Q: The target is the UPF0102 protein DEV87_07050 from Bacillota, or possibly one domain of it: MQFAQKNFYKKLLGRIGENAAVKELKKQGYKILERNYKTRTGEIDVIASDNGVIAFIEVKTRTSDACGVPAEAITAEKRRKYGLTATAYLVKNKLTEAECRFDAVEVENGQINIIKDAFTL

The starting design is an antibody Fv: VH: QVQLQESGGGLVNLGGSMTLSCVASGFESDLQVMSWVRQTPEKTLELVAAINQFANVIYYPDTLKGRVTISRDNAKKTLYLQMSSLNFEDTALYYCARKGSGLRAIAYWGQGTTVTVSS VL: DIELTQSPPSLPVSLGDQVSISCRSSQSIVSDEFLSSLHWYLQKPGQSPKLVIYKISNRASGVPDRFSGSGSGTDFTLKISRVAAEDLGLYFCSQSKGLPLTFGSGTKLEIK

Co-folded model of the target and the binder:
């Protein structure tokens, strides 16, 4: 029961952070194309257009904690799987020749930071 | 000042093999579709191969499948074309090509490298 | 695959003329946000192709305003008002609607 309540709280925080990220992305001129795109290789939190560039966006919701672990680096394996998932979206939508990039949105204590070109594969 | 520089062309015997290279410099982002386009002696432009920004979606014309291979090394900013079983119809000027950001069009062409197939 | 047919294949001109080059597509091309559109290139002798018009009607950087593009559906036109010597060469249309991208048959703009 307590484990299930902790999992619910984490899911709620994730949804709040993602909604805030989407709101800020729209304010910055992004057009949201899809949210929570899943395939067998993984999930992409937000897919959006930034002036004709397809942005695959990871939303990082952080809790401020003096004892918290620093943000973990994205592993090569996670980047590869993310690339496969992004490719599946592009193939499905016949957009394999479209310009694209990988962005991140960091959400911490109501502060939202959009990082364009946050990583490469 | 953006630049595409091809190399690796030259004279090659009928049935031979060769590899072309293209080094890209001055671009702000490496995440773009790249392609090889050749121009025949009759001045016809033909797509030879294309590769997406992730190097995992590749296109070859049916007439070239099985004897060409496109690859890219984004760390070295280099595009490759391997060709084998060359025939006289492969004689052409081979261009490295890259789309322009936001243009949907190829905006950057190298100066080309000539492949001449002889007997 | 999308076939592009240009006409005329050769267009002799005098400097100062107004000219039009036609490109007909085997399939309808509707310009969209990401991929689908039609573009024009100029290739001068001994040089690589250079983008002149992208997305039907937009001039590439450094292209003078005597160049204009238009069209929709299957029929597209490049117009040059007051042809200058630097405008001579081989013109290609190209489509980005689908894989593979394809090029027109070419139109040679040359002095009479």
């Amino acid at each position: 029961m307590q484990f299930a309540q902790k999992n619910f709280y984490k899911k709620l925080l994730g949804r709040i952070g993602e909604n805030a990220a989407v709101k800020e992305l729209k304010k910055q001129g992004y057009k949201i194309l899809e949210r929570n795109y899943k395939t067998r290789t993984g999930e992409i939190d937000v897919i959006a257009s930034d002036n004709g560039v397809i942005a695959f966006i990871e939303v990082k919701t952080r809790t401020s904690d003096a004892c918290g672990v620093p943000a973990e680096a994205i592993t090569a394996e996670k980047r590869r799987k993310y690339g496969l998932t992004a490719t599946a979206y592009l193939v499905k939508n016949k957009l394999t020749e479209a310009e694209c990039r990988f962005d991140a949105v960091e959400v911490e204590n109501g502060q939202i930071n959009i990082i364009k070109d946050a990583f490469t594969l | 000042q953006v630049q595409l520089q091809e190399s690796g062309g030259g004279l090659v015997n009928l049935g031979g093999s060769m590899t072309l290279s293209c080094v890209a410099s001055g671009f702000e982002s490496d995440l773009q579709v790249m392609s090889w386009v050749r121009q025949t002696p009759e001045k016809t432009l033909e797509l030879v191969a294309a590769i997406n920004q992730f190097a995992n979606v590749i296109y070859y014309p049916d007439t070239l499948k099985g004897r060409v291979t496109i690859s890219r090394d984004n760390a070295k900013k280099t595009l490759y074309l391997q060709m084998s079983s060359l025939n006289f119809e492969d004689t052409a000027l081979y261009y490295c090509a890259r789309k322009g950001s936001g243009l949907r069009a190829i905006a950057y062409w190298g100066q080309g490298t000539t492949v001449t197939v002889s007997s | 695959d999308i076939e592009l047919t240009q006409s005329p294949p050769s267009l002799p001109v005098s400097l100062g003329d107004q000219v039009s080059i036609s490109c007909r597509s085997s399939q309808s091309i509707v310009s969209d946000e990401f991929l689908s559109s039609l573009h024009w290139y100029l290739q001068k002798p001994g040089q690589s192709p250079k983008l002149v018009i992208y997305k039907i009607s937009n001039r590439a950087s450094g292209v003078p305003d005597r160049f204009s593009g238009s069209g929709s559906g299957t029929d597209f036109t490049l117009k040059i008002s007051r042809v200058a010597a630097e405008d001579l060469g081989l013109y290609f249309c190209s489509q980005s609607k689908g894989l593979p991208l394809t090029f027109g048959s070419g139109t040679k703009l040359e002095i009479k």

How does it sit on the target?

A: It has no reliably predicted placement. All structures and binding outcomes here are computed, and none comes from an assay. Residues are numbered sequentially along each chain.

Q: Each round is compared with the best design so far, the reference. What does VH Ser101→Glu in CDR-H3 do?

A: It is predicted to weaken binding. Neither version settles on the target, so contacts cannot explain why. The start remains the reference.

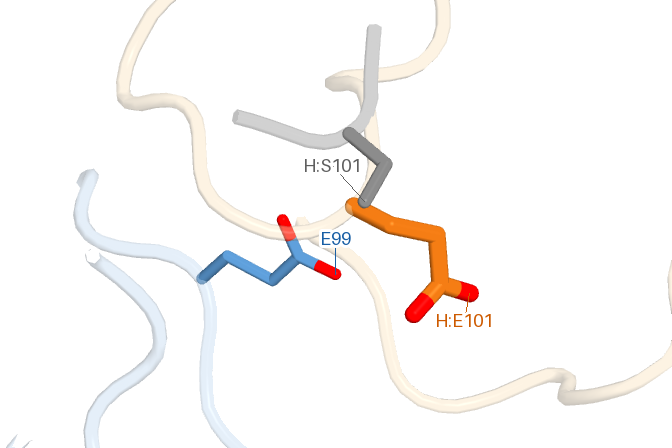
VH Ser101→Glu beside target Glu99, with the old side chain gray, the new one orange and the target blue. In every panel, a dashed line is a polar contact in that particular model; the description keeps to bonds found in a majority of the models.

Q: What about VH Asp30→Glu, Val33→Ile, Asn52→Arg and Arg104→Asn?

A: Together they are computed to be favorable and become the reference. A defined pose appears. In CDR-H2, VH Arg52 lies against target Leu90 and hydrogen-bonds to the backbone of target Thr96 and Ala98, a suitable job for a long hydrogen-bond donor. In CDR-H1, VH Ile33 meets target Glu97 in the same target loop. VH Glu30 and Asn104 make no consistent contact, though no single replacement can take the credit.

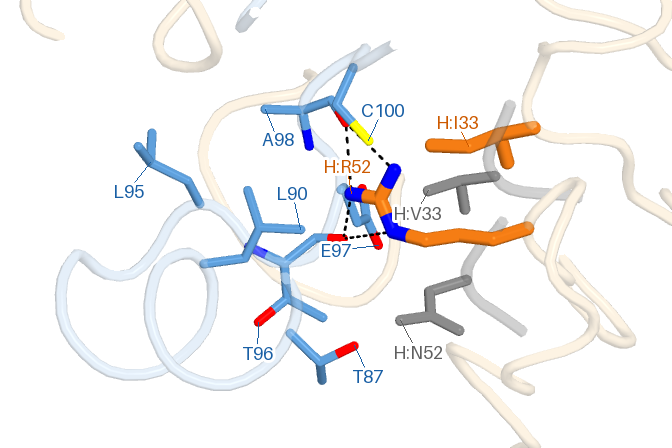
VH Asn52→Arg and Val33→Ile with target Leu90, Thr96, Glu97 and Ala98.

Q: And VH Ser29→Thr, Ile58→Phe and Gly102→Ser with VL Glu33→Tyr?

A: Predicted binding weakens greatly, and the pose becomes uncertain. In the reference, VL Glu33 hydrogen-bonds to target Ser49 and the backbone of target Gly52, while the VH Gly102 backbone bonds to target Glu99. Larger side chains may disturb either site. VH Ser29 and Ile58 only graze the target.

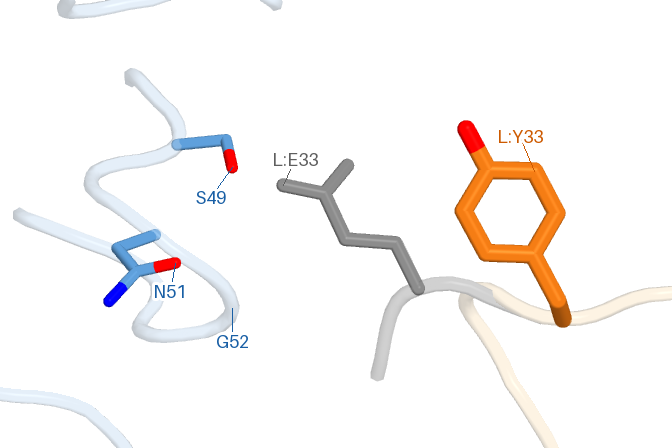
VL Glu33→Tyr, laid onto the reference pose, with target Ser49, Asn51 and Gly52.

Q: How do VH Phe54→Val, Asn56→Pro and Gly102→Ser fare with VL Leu101→Pro?

A: They are computed to be unfavorable, with no dependable pose. VH Phe54 in CDR-H2 rests on target Cys100, Phe102 and Leu121, a hydrophobic patch that valine may be too small to fill. VH Asn56 and VL Leu101 have little contact to lose, but the prolines or the loss of glycine could reshape their loops.

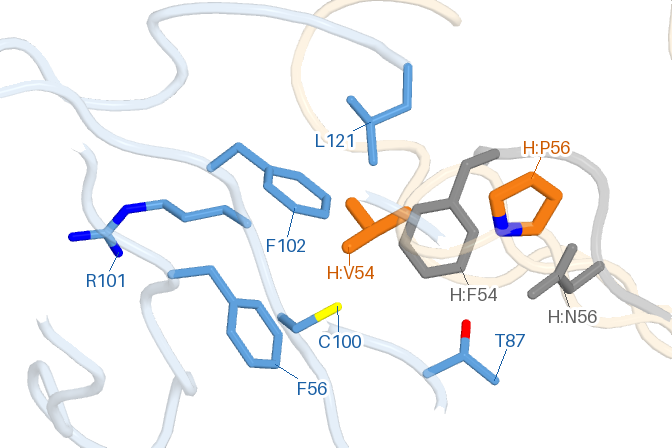
VH Phe54→Val and Asn56→Pro, laid onto the reference pose, with target Thr87, Cys100, Phe102 and Leu121.

Q: What of VH Phe54→Ile and Asn56→Ser with VL Glu33→Gln and Phe34→His?

A: This set is predicted to weaken binding sharply and leaves the placement unresolved. VL Phe34 in CDR-L1 normally covers target Leu33, Ser49, Gly52, Ile54 and Leu95. The more polar histidine probably suits that largely nonpolar surface less well, although VH Phe54 loses its ring at the same time.

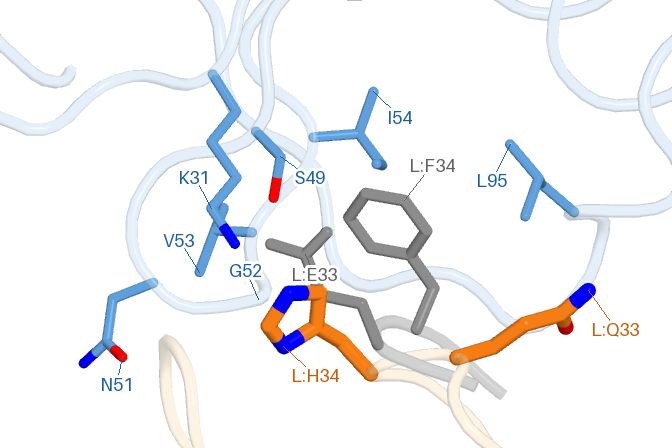
VL Phe34→His and Glu33→Gln with target Ser49, Gly52, Ile54 and Leu95.

Q: What does VH Ser101→Glu do on the present reference?

A: Predicted binding is about unchanged. The serine's hydrogen bond to target Glu99 gives way to a glancing contact, while VH Phe54 gains packing against target Gly83 and Ala86. These effects may cancel, and the replacement is not kept.

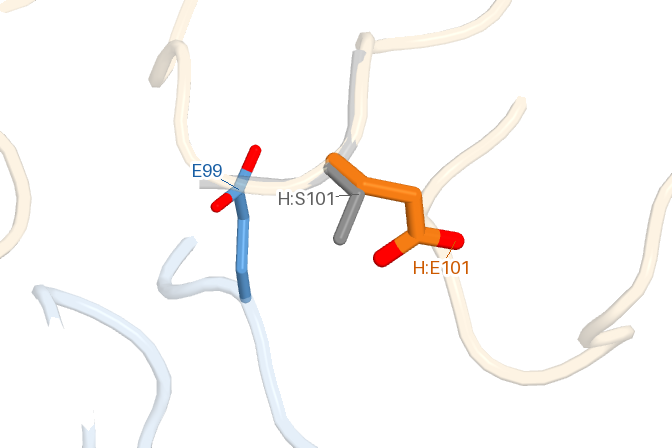
VH Ser101→Glu next to target Glu99.

Q: Suppose VH Ser101→Glu comes with VH Leu103→Arg, VL Val30→Pro and VL Ala60→Leu?

A: That combination is predicted to strengthen binding and is carried forward. VH Leu103 only brushes target Glu99, whereas VH Arg103 bonds to it through the backbone, as VH Gly100, Glu101 and Asn104 now do. VH Lys99 also packs against it, while VH Gln32 loses its bond there. CDR-H3 seems to cradle the carboxylate with its main chain, suggesting that loop shape matters more than the new charges. Neither VL position has lasting target contact.

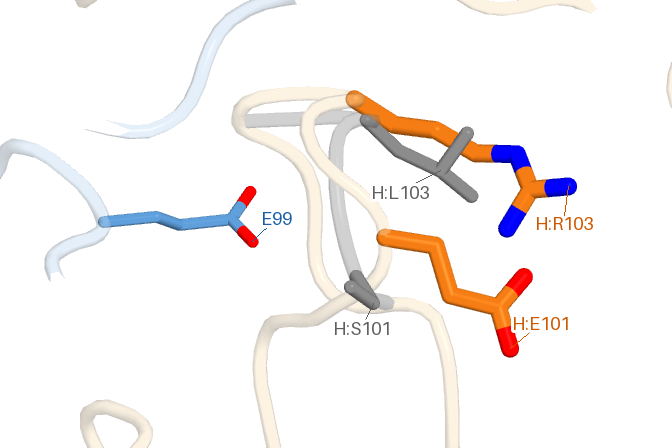
VH Ser101→Glu and Leu103→Arg with target Glu99.

Q: How about VH Gly100→Lys, Gly102→Asn and Ala105→Tyr with VL Gly98→His?

A: They are computed to be highly unfavorable, and no clear pose survives. Both VH glycines bond to target Glu99 in the reference, and side chains there may crowd or distort the cradle. VH Ala105 and VL Gly98, which skim target Glu99 and Glu97 respectively, also become much bulkier.

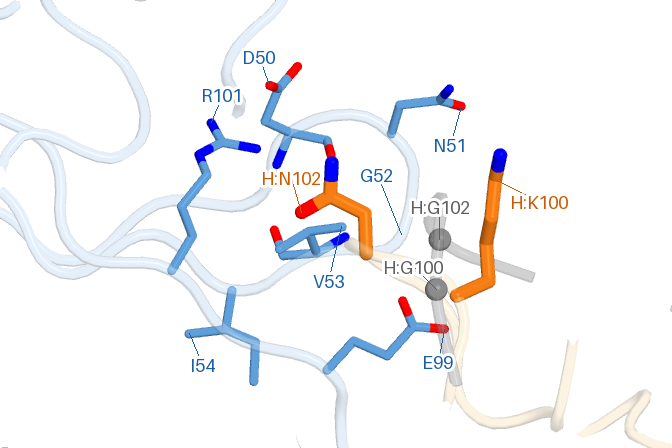
VH Gly102→Asn and Gly100→Lys, laid onto the reference pose, with target Val53, Ile54, Glu99 and Arg101.

Q: And VH Glu28→Trp alone, in CDR-H1?

A: It is predicted to strengthen binding greatly and joins the reference. Neither residue holds a target contact, but neighbors gain packing: VH Phe27 on target Asp117, VH Glu30 on target Leu121 and VH Leu31 on target Arg101. Meanwhile VH Arg52 leaves target Leu90, and VH Lys99 loses a bond to the target Glu97 backbone. The benefit may come indirectly from repositioning CDR-H1.

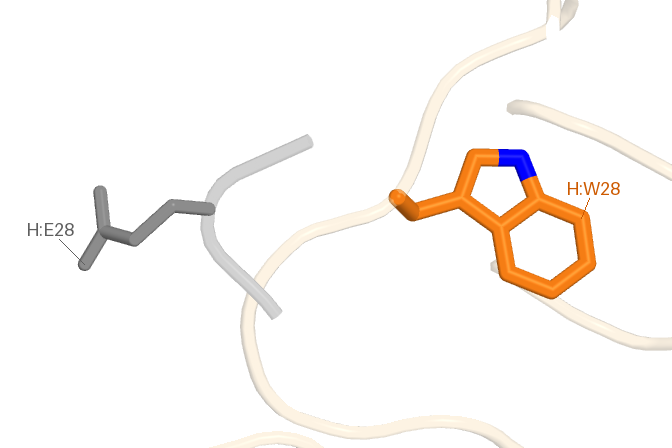
VH Glu28→Trp, with the old binder laid onto the new pose and no target residue close enough to draw.

Q: What follows from VL Leu101→Thr in CDR-L3?

A: The computed effect is neutral. Neither side chain engages the target consistently, and leucine stays.

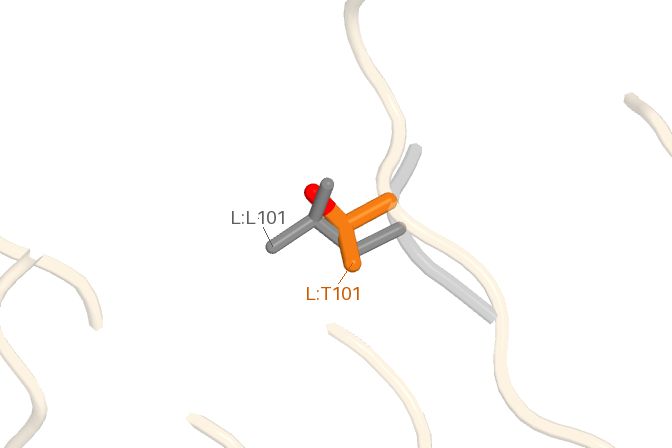
VL Leu101→Thr, with no target residue in drawing range.

Q: And from VL Lys55→Asn in CDR-L2?

A: Binding is predicted to weaken substantially. Lysine's faint contact with target Gly52 disappears, as does the bond from VL Glu33 to that residue's backbone. The lysine may help position this glutamate, though the contact changes look small for so large an effect.

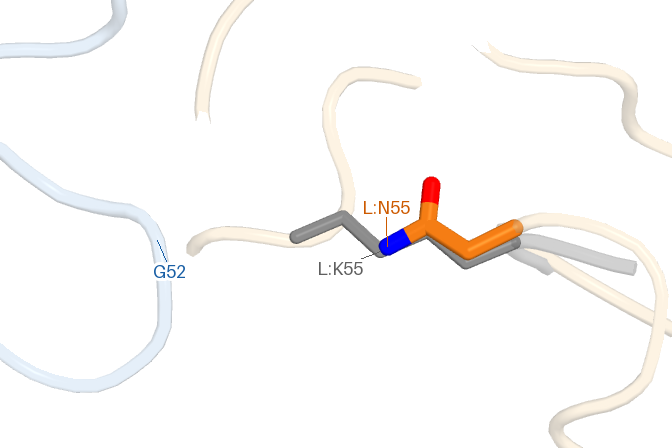
VL Lys55→Asn near target Gly52.

Q: What happens with VH Leu31→Gly, Val57→Ala and Gly100→Ile plus VL Leu35→Pro?

A: The set is computed to be very unfavorable and has no settled pose. In the reference, VH Leu31 meets target Arg101 and Phe102, VH Val57 meets target Thr96, and VL Leu35 meets target Leu95, Glu97 and Ala98. Shortening them plausibly removes packing, while replacing VH Gly100 may upset its bond to target Glu99.

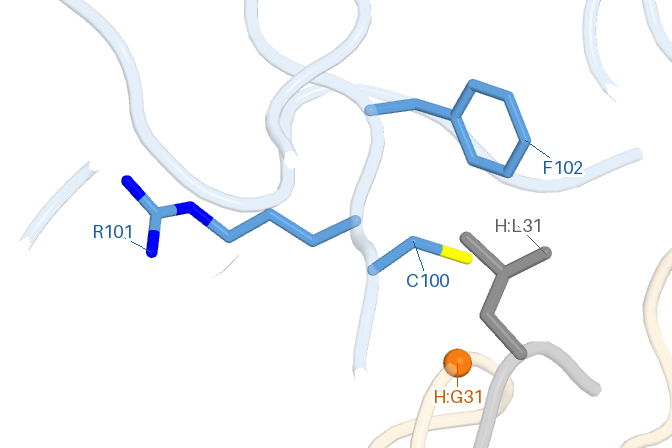
VH Leu31→Gly with target Cys100, Arg101 and Phe102.

Q: What about VH Phe27→Val, Arg52→Gln and Ala55→Leu with VL Phe34→Asp?

A: A large weakening is predicted, and the pose shifts. VL Asp34 hydrogen-bonds to target Ser49 and the Asn51 backbone but gives up the ring's packing on target Ile54 and Leu95. VH Gln52 keeps the bond to target Ala98 but not Thr96, and VH positions 27, 30 and 31 lose packing. Gains elsewhere, including VH Leu55 against target Ala86 and Leu90, apparently do not compensate.

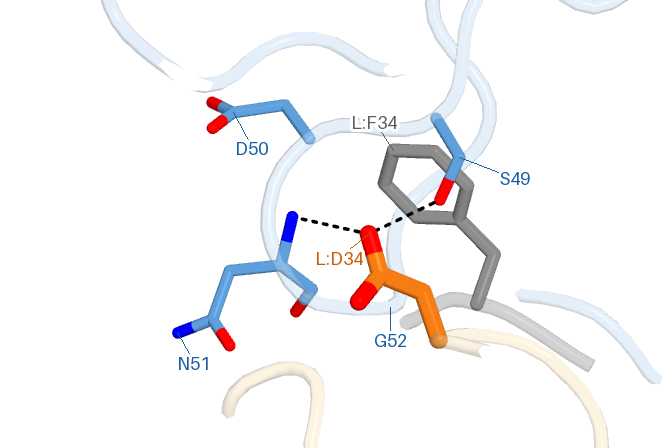
VL Phe34→Asp, with the old binder laid onto the new pose, beside target Ser49, Asp50, Asn51 and Gly52.

Q: And VH Arg52→Leu by itself?

A: It is computed to be strongly unfavorable. Leucine's side chain cannot bond to the backbone of target Thr96 and Ala98; it merely grazes target Thr96 and Glu97, and the pose moves. This suggests that the arginine anchors the binder to that loop.

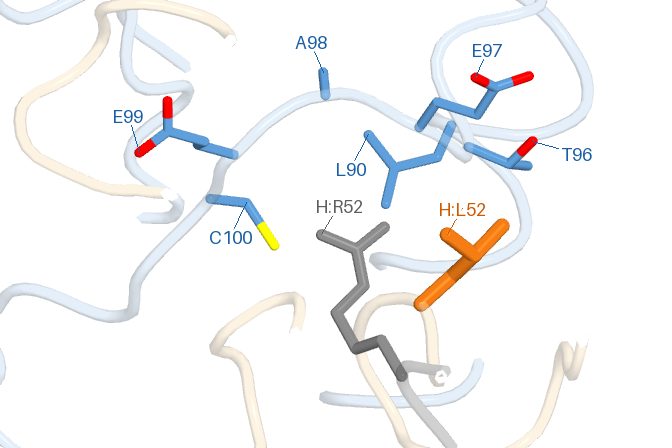
VH Arg52→Leu with target Leu90, Thr96, Glu97 and Ala98.

Q: How does VL Ser31→Tyr in CDR-L1 fare?

A: It leaves predicted binding much the same. Neither residue has a persistent target contact, so the ring seems to add nothing, and serine stays.

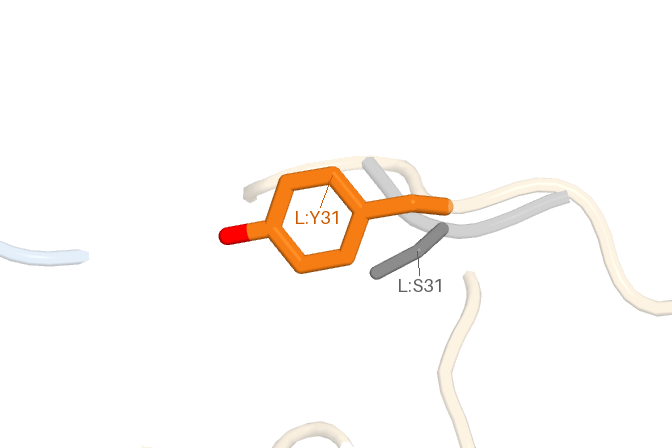
VL Ser31→Tyr, with no target residue near enough to show.

Q: What of VH Glu30→Val, Leu31→Trp and Arg52→Tyr with VL Gly98→Ala?

A: They are predicted to weaken binding greatly. VH Trp31 reaches further than leucine, to target residues including Phe56 and Phe119, and VH Lys99 gains a salt bridge to target Glu97. However, VH Tyr52 trades arginine's bonds to the target backbone for packing and a bond to target Glu97. Target Leu121 loses its backbone bond to VH Glu30 and its packing with VH Phe54, while VL position 98 stays marginal. Broader contact seemingly cannot replace those specific interactions.

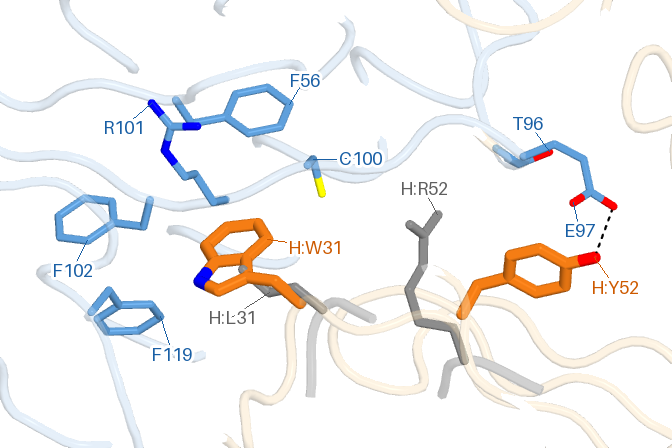
VH Leu31→Trp and Arg52→Tyr with target Phe56, Thr96, Glu97, Phe102 and Phe119.

Q: And VL Pro100→Arg in CDR-L3?

A: This replacement is computed to be favorable and is kept. Neither residue steadily touches the target, but VH Ile33 gains packing on target Glu99 and VH Val57 on target Glu97, while VH Glu30 loses packing on target Leu121. An indirect adjustment between VH and VL is possible, but the contacts do not establish the cause.

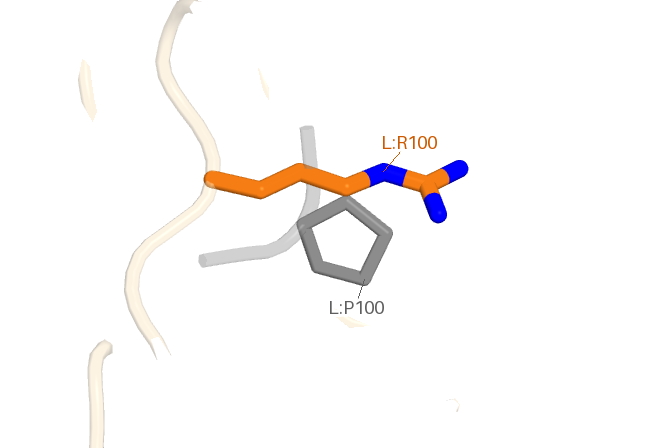
VL Pro100→Arg, with no target residue close enough to draw.

Q: Which design comes out best overall?

A: The reference after that round, predicted to bind far better than the start and with a confidently modelled interface: VH: QVQLQESGGGLVNLGGSMTLSCVASGFWSELQIMSWVRQTPEKTLELVAAIRQFANVIYYPDTLKGRVTISRDNAKKTLYLQMSSLNFEDTALYYCARKGEGRNAIAYWGQGTTVTVSS VL: DIELTQSPPSLPVSLGDQVSISCRSSQSIPSDEFLSSLHWYLQKPGQSPKLVIYKISNRLSGVPDRFSGSGSGTDFTLKISRVAAEDLGLYFCSQSKGLRLTFGSGTKLEIK

It carries VH Glu28→Trp, Asp30→Glu, Val33→Ile, Asn52→Arg, Ser101→Glu, Leu103→Arg and Arg104→Asn, plus VL Val30→Pro, Ala60→Leu and Pro100→Arg.

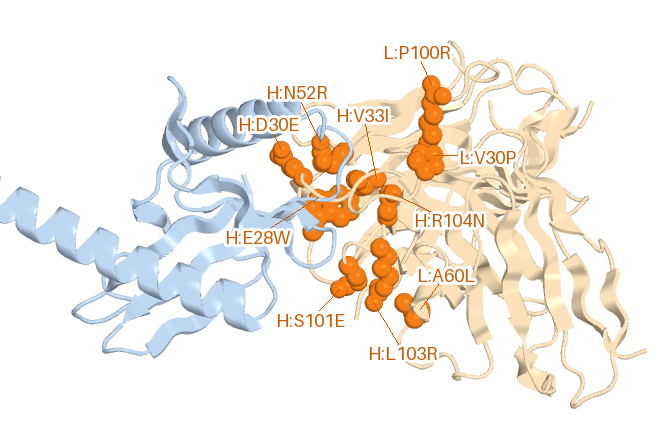
The whole final complex, with the target pale blue, the binder pale orange and side chains that differ from the start as orange spheres.

Q: So what does this target want from a binder?

A: The predictions favor hydrogen bonds to the target loop from Thr96 to Glu99. VH Arg52 reaches its backbone, the CDR-H3 main chain surrounds target Glu99, and the VL Leu99 backbone bonds to target Glu97.

Around that loop they favor hydrophobic packing: VH Phe54 between the target's helix and its Phe102 and Leu121, VH Leu31 along the target strand at Arg101, VH Phe27 at target Asp117, and VL Phe34 and Leu35 around target Leu95. VL Glu33 adds polar bonds at target Ser49 and Gly52. VH Trp28, VL Lys55 and VL Arg100 are each favored despite little or no direct contact.

The predictions argue against removing VH Arg52 or VL Lys55. Less certainly, since these replacements come only in groups, they also disfavor adding side chains at VH Gly100 and Gly102, replacing VL Glu33, or making the packing residues smaller or more polar.